The surface that this nanobody covered was made of a β-strand with a helix on either side, part of a response regulator receiver domain-containing protein from Cupriavidus. Much of that surface is hydrophobic, with glutamates and glutamines mixed in. Every structure we will discuss was computed, and every verdict on binding came from a prediction about the interface, with nothing measured.

Here is the target: MPSTAAQPLTTPTTTPASASSPAAGWPRIVVADDHPFCLMALEQELRAAIDCEIVSCEHGHAAWAALRARPAAMLLTDLDLPGMDGLTLARSIRNLEQRDDTPRLPIVAVTATAAGEKAQACLTAGIDVVLQKPVTAAMLGGVLGELL

And here is the starting nanobody: QVQLVESGGGLVQAGGSLRLSCAASGLTSSINTMAWFRRAPGKEREFVAAIEWSGGSTYYADSVKGRFTISRDHAKNTVSLQMNSLRPEDTAVYYCAATRMFLGPAGSRERLYDYWGQGTRVTVSA

This is the structural model for those sequences.
């Protein structure tokens, strides 16, 4: 008799090789924060709010590389990143967009310290919105709804 | 929790002026942007003006530039809207809004505002 190894009884006939990956058509959001718990909290809030592909980065150079590798729909960045900080990251993005004549990326800064002058520097650098920590579901929902 | 109360609405003839005020109370130390929106009967709510609380930078809808001025008073926790050269199309319920976000030009996007007043009615007669 042939081996009964021919009958693991049923892979379902509907093995969904046709199911697209979760990233198909989902907006790609790059998140940069050097504090792992802040990254985890933002990831949880984002997944609760929308279906999205999240790229989590612990420093500015990683975020820059992720943005260069594939188009993103939004960047959420802490300002105090090691190496390339959030302001430098934003300026670099705006300069590249102007050079390459590409669409404006929504950039949202997240900061623990909310000084008006620092926030104004962010807006001048091309950051669209500055969120003061803690980031609430309402704030994030508004940002996603208006800028995504 | 922040509470916003508008005042100063009323009836005014075209070409006239009116000053709206919005008093903020509660946990106001976290408010970083305040704005005015308006809703005419049968229309969607639209942006009028915004002001950044600490820096004082202002932004206006094109339809009101040069006629309306937004200002703030830190001591009173109020934002005001001076409306000059009023037109019948300025007739609306005017709403005060506030957010903990720092908004530049994005201040025109109403979904970014967390707190809203009840509104004050402005009627501009021909």
């Amino acid at each position: 008799m042939p081996s009964t190894a021919a009958q693991p009884l049923t892979t379902p006939t509907t093995t969904p090789a046709s199911a697209s990956s979760p990233a198909a058509g989902w907006p790609r959001i790059v998140v940069a924060d050097d504090h792992p718990f802040c990254l985890m909290a933002l990831e949880q809030e984002l997944r609760a709010a929308i279906d999205c592909e999240i790229v989590s980065c612990e420093h500015g150079h990683a975020a820059w590389a992720a943005l260069r590798a594939r188009p993103a729909a939004m960047l959420l960045t802490d300002l105090d990143l090691p190496g390339m900080d959030g302001l430098t990251l934003a300026r670099s993005i705006r300069n590249l967009e102007q050079r390459d004549d590409t669409p404006r990326l929504p950039i949202v800064a997240v900061t623990a310290t909310a000084a008006g002058e620092k926030a104004q520097a962010c807006l001048t650098a091309g950051i669209d919105v500055v969120l003061q920590k803690p980031v609430t579901a309402a704030m994030l929902g508004g940002v996603l709804g208006e800028l995504l | 929790q922040v509470q916003l109360v508008e005042s100063g609405g009323g009836l005014v003839q075209a070409g006239g002026s009116l000053r709206l005020s919005c008093a903020a109370s509660g946990l106001t130390s976290s408010i970083n942007t305040m704005a005015w929106f308006r809703r005419a009967p049968g229309k969607e709510r639209e942006f009028v003006a915004a002001i950044e609380w600490s820096g004082g930078s202002t932004y206006y809808a094109d339809s009101v530039k040069g006629r309306f001025t937004i200002s703030r008073d830190h001591a009173k926790n109020t934002v005001s809207l001076q409306m000059n050269s009023l037109r019948p199309e300025d007739t609306a319920v005017y709403y005060c809004a506030a957010t903990r976000m720092f908004l530049g030009p994005a201040g025109s996007r109403e979904r970014l505002y967390d707190y809203w007043g009840q509104g004050t009615r402005v009627t501009v007669s021909a």

Numbering runs sequentially along each chain, without an antibody scheme. At the start, the binder's CDR3 laid M101 against target V129, L131, M139 and V143, while F102 and L103 followed the strand. Farther along that loop, R109, R111 and L112 met the helix carrying target E146.

Introduced into the starting design, R100T+R109K produced a predicted gain in binding. Both replacements lie in CDR3. Binder R100 had only brushed target T136 and M139, and threonine brushed just M139. Lysine at 109 still rested against target E146 but gave up the arginine's hydrogen bond to its backbone. Meanwhile, binder R111 gained a salt bridge with E146 and a hydrogen bond to the backbone of target G145. We cannot divide the credit between the replacements, and both were carried forward.

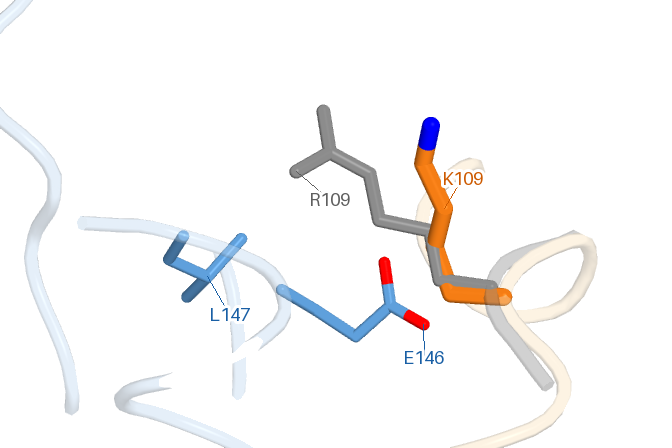
R109K is shown beside target E146 and L147, with the old side chain in gray, the new one in orange and the target's residues in blue. Throughout, dashed lines are the polar contacts of just the one model drawn; the text follows the consensus of the predictions, so the two can differ.

Next came the E52L mutant, whose predicted binding was stronger than that of the best design so far. The glutamate, in CDR2, had hardly reached target L123, whereas leucine packed against it. A nonpolar side chain probably suits that hydrophobic neighbor better than a carboxylate, which is costly to take out of water. E52L was kept.

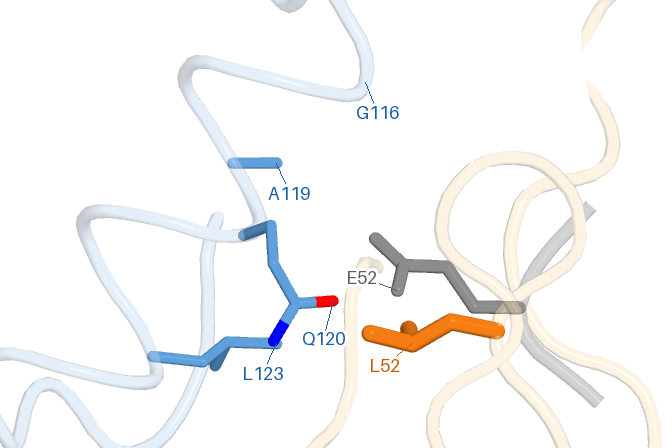
E52L is shown with target G116, A119, Q120 and L123.

When the binder carried S54F+T100W, its predicted affinity fell sharply. Binder S54, in CDR2, had grazed target G116, and T100 had grazed target M139. With aromatic rings at both positions, the nanobody could no longer be placed reliably on the target. There may have been too little room, though either replacement could have been responsible. Neither was kept.

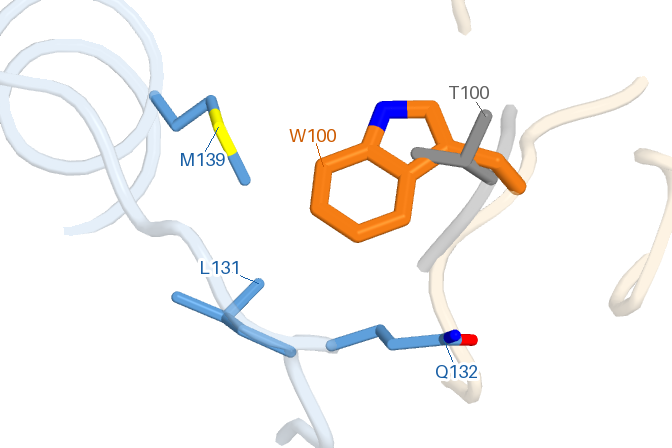
T100W is shown with target L131, Q132 and M139.

What was modeled next was L112R, and it appeared to impair binding severely. The CDR3 leucine had lain against target G142, V143 and E146, and the mutant yielded no trustworthy bound arrangement. You might have expected arginine to pair with E146, but putting a charge against the neighboring glycine and valine probably cost more than such a pairing could return. Leucine stayed.

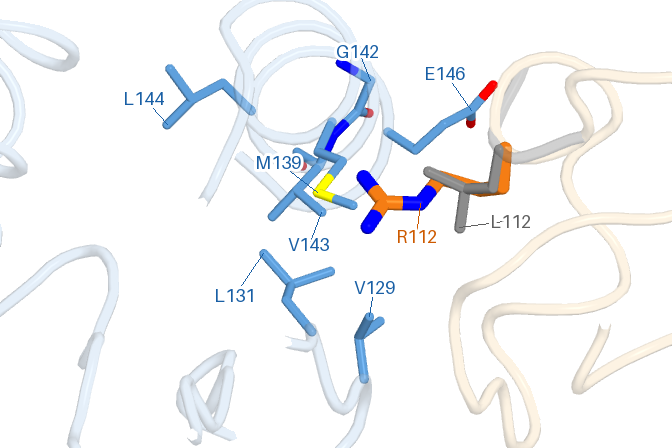
L112R, laid onto the earlier design's pose, is shown among target residues including G142, V143 and E146.

Introduced into the best design so far, G55V produced a gain in computed binding. This CDR2 glycine had made only glancing contact with target Q120. Valine settled against target G116 and E117 on the same helix. Because a glycine such as G116 leaves the helix backbone exposed, a compact nonpolar side chain could plausibly cover it well. Binder R111 lost its packing against target G145, but G55V was carried forward.

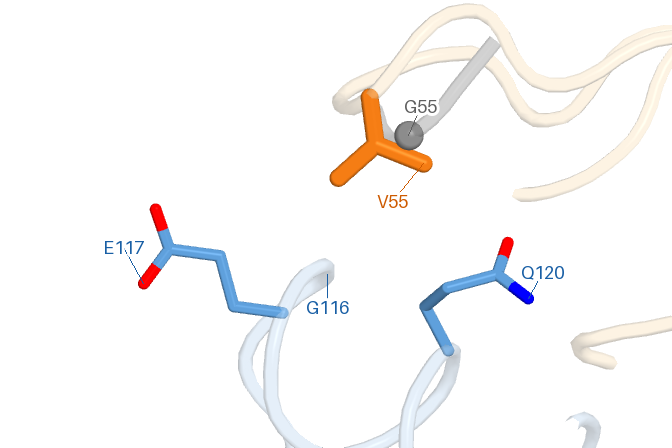
G55V is shown with target G116, E117 and Q120.

For the N32D mutant, predicted binding was far weaker than that of the best design so far. Asparagine and aspartate at this CDR1 position both just skimmed target Q132, and binder R111 even regained its contact with target G145. The contacts do not explain the loss. The new negative charge may have mattered, but that is a guess. Asparagine was retained.

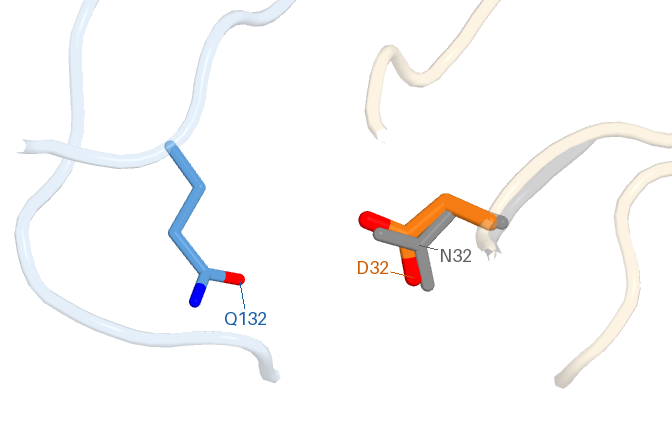
N32D is shown beside target Q132.

With the binder carrying L112I, its expected affinity fell. Isoleucine kept the leucine's contacts with target G142, V143 and E146 and also reached L147. Elsewhere, binder F102 picked up target G116, and binder G104 formed a backbone hydrogen bond with target D128. So notice that added contacts did not make a better design. Isoleucine branches closer to the backbone, and that shape may have fitted less comfortably. The replacement was dropped.

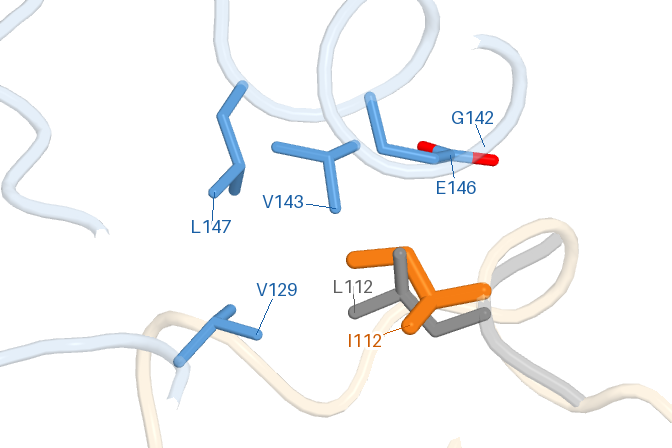
L112I is shown with target V129, G142, V143, E146 and L147.

The next model contained L103R+L112F, and the pair appeared to impair binding greatly. Binder L103 had rested on target V129, and L112 on the helix around target V143. With both CDR3 leucines replaced, the complex could not be predicted with confidence. A charge beside the valine, a rigid ring against the helix, or both could have been the cause. Both leucines remained.

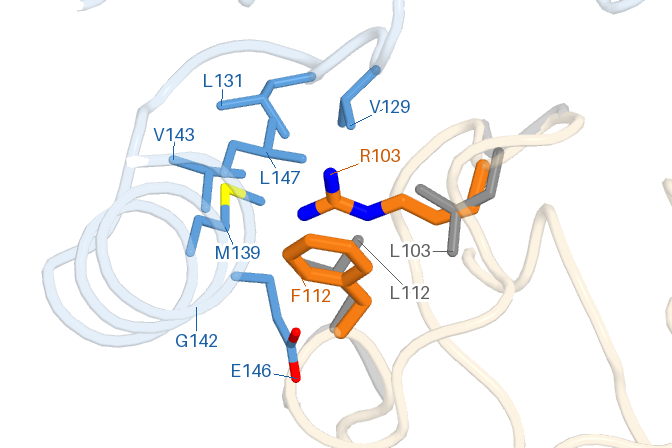
L103R+L112F, laid onto the earlier design's pose, is shown among target residues including V129, G142, V143 and E146.

Placed in the best design so far, M101Y+F102I produced a large predicted loss in binding. Tyrosine kept the methionine's contacts with target V129, L131, M139 and V143, adding a hydrogen bond to the M139 backbone. Isoleucine, like phenylalanine, touched target A114, A119 and V130 and held the backbone hydrogen bond to V130. The visible losses lay elsewhere: binder V55 left target E117, and binder R111 lost its backbone hydrogen bond to target E146. Perhaps the new shapes at the center shifted the edges of the interface, but we cannot blame either replacement alone. The pair was set aside.

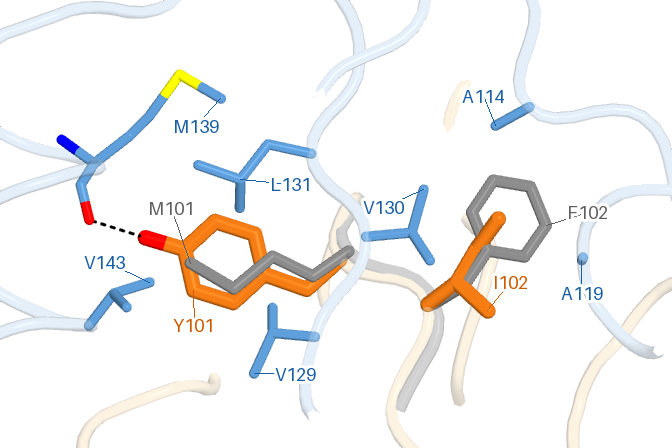
M101Y+F102I is shown with target A114, A119, V129, V130, L131, M139 and V143.

Then it was the L103G mutant, whose computed binding was much weaker than that of the best design so far. Glycine removed the side chain that had covered target V129, and no dependable placement of the binder emerged. Here position 103 was changed on its own, which suggests that the leucine mattered, whether by burying hydrophobic surface or by restraining the loop. It was left in place.

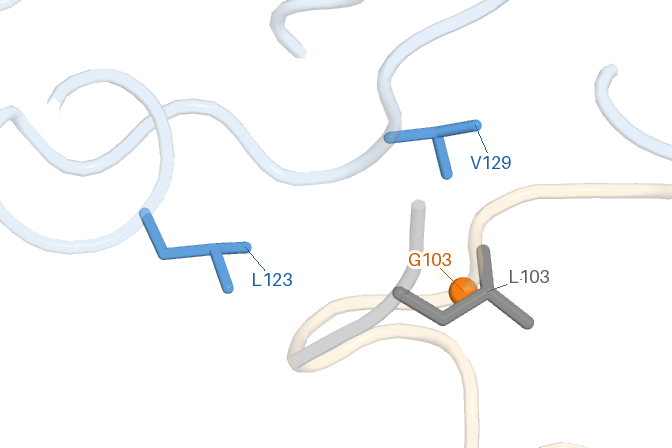
L103G is shown with target L123 and V129.

When the binder carried L112W, its modeled affinity dropped steeply. Tryptophan touched target G142, V143 and E146, as leucine had, and extended to V129 and L147. However, binder M101 lost target V143, and binder R111 lost its backbone hydrogen bond to E146. The large ring probably crowded its neighbors out of position. It was not adopted.

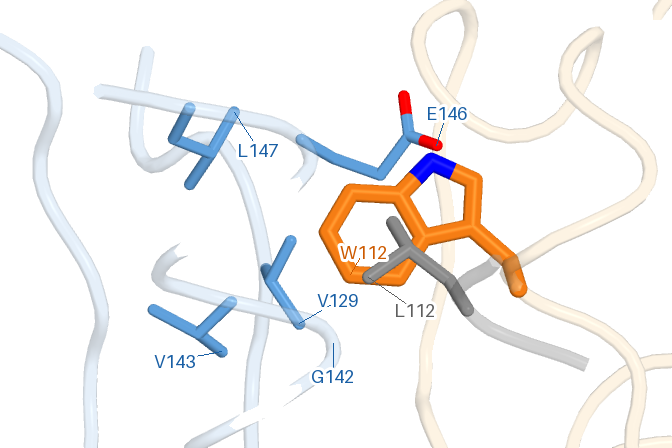
L112W is shown with target V129, G142, V143, E146 and L147.

Modeled together, S57T+Y59S appeared to impair binding. In CDR2, threonine preserved the hydrogen bond from binder S57 to target Q120 and added packing against that residue. Binder Y59 had lightly touched Q120, while serine there made no consistent contact with the target. Binder G104 also gained a backbone hydrogen bond with target D128. These small changes offer no clear explanation, and neither replacement was carried forward.

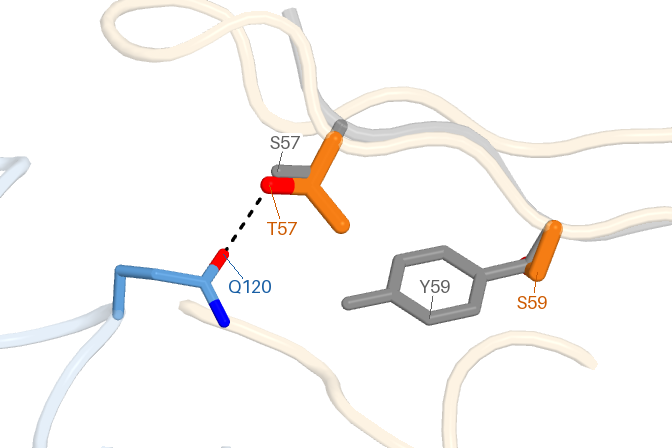
S57T+Y59S is shown beside target Q120.

Introduced into the best design so far, L52I+E110V produced essentially no net change in predicted binding. Isoleucine only grazed target Q120 and L123, where leucine had packed against L123. At CDR3 position 110, valine stayed as marginal to target E146 as glutamate had been. New contacts from binder F102 to target G116 and from binder R111 to target G145 may have offset the looser packing. The pair was not kept.

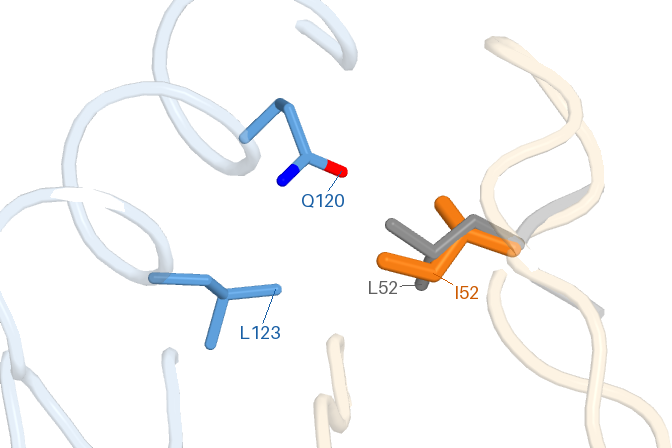
L52I is shown with target Q120 and L123.

For the E110N mutant, predicted binding was on par with that of the best design so far. Both side chains scarcely reached target E146. Removing a negative charge near a glutamate might sound helpful, but this position was probably too peripheral for it to count. E110 stayed.

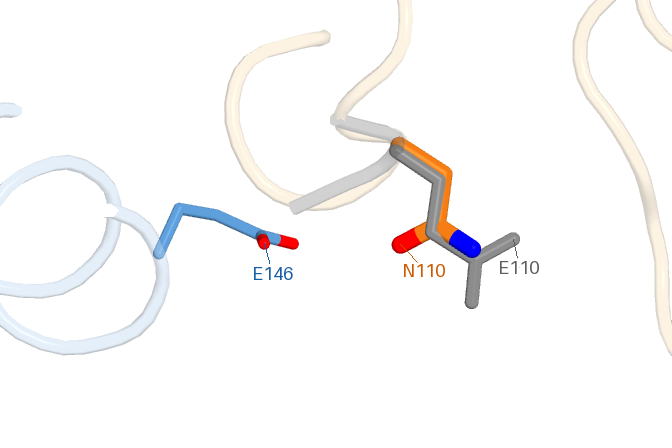
E110N is shown beside target E146.

With the binder carrying F102Y, its expected affinity held roughly steady. Tyrosine kept the packing against target A119 and V130 and the backbone hydrogen bond to V130, but lost target A114. The salt bridge from binder R111 to target E146, which had not persisted since the first mutant, reappeared. The site seemed to tolerate a hydroxyl on the ring without benefiting from it, and phenylalanine was retained.

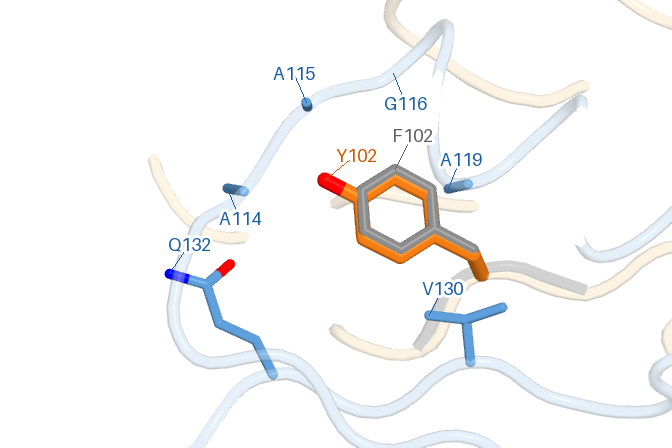
F102Y is shown with target A114, A115, G116, A119, V130 and Q132.

The best design overall therefore carried E52L+G55V+R100T+R109K. It was predicted to bind far better than the start, and its interface was modeled with confidence.

Here is its sequence: QVQLVESGGGLVQAGGSLRLSCAASGLTSSINTMAWFRRAPGKEREFVAAILWSVGSTYYADSVKGRFTISRDHAKNTVSLQMNSLRPEDTAVYYCAATTMFLGPAGSKERLYDYWGQGTRVTVSA

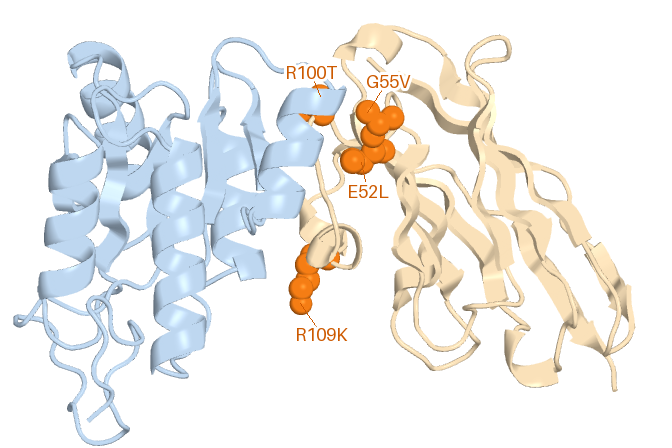
The whole final complex is shown with the target in pale blue, the binder in pale orange and the side chains that differ from the start as orange spheres.

So what did this target want from a binder? The predictions favored a hydrophobic CDR3 core: methionine at 101 against target V129, L131, M139 and V143, phenylalanine or tyrosine at 102 with its backbone paired to target V130, and leucine at 103 over target V129. At 112, against target G142, V143 and E146, they preferred leucine to arginine, tryptophan and even isoleucine.

Around that core, they favored modest nonpolar side chains in CDR2, with L52 on target L123 and V55 on target G116 and E117, while binder S57 hydrogen-bonded to target Q120. Binder T100 and K109 were favored as a pair, K109 and R111 lay against target E146, and position 110 seemed permissive. They argued against aspartate at 32 and glycine at 103, and against S54F+T100W, L103R+L112F, M101Y+F102I and S57T+Y59S as combinations. On this surface, the predictions rewarded keeping the shape of the core and adding nonpolar contact beside it.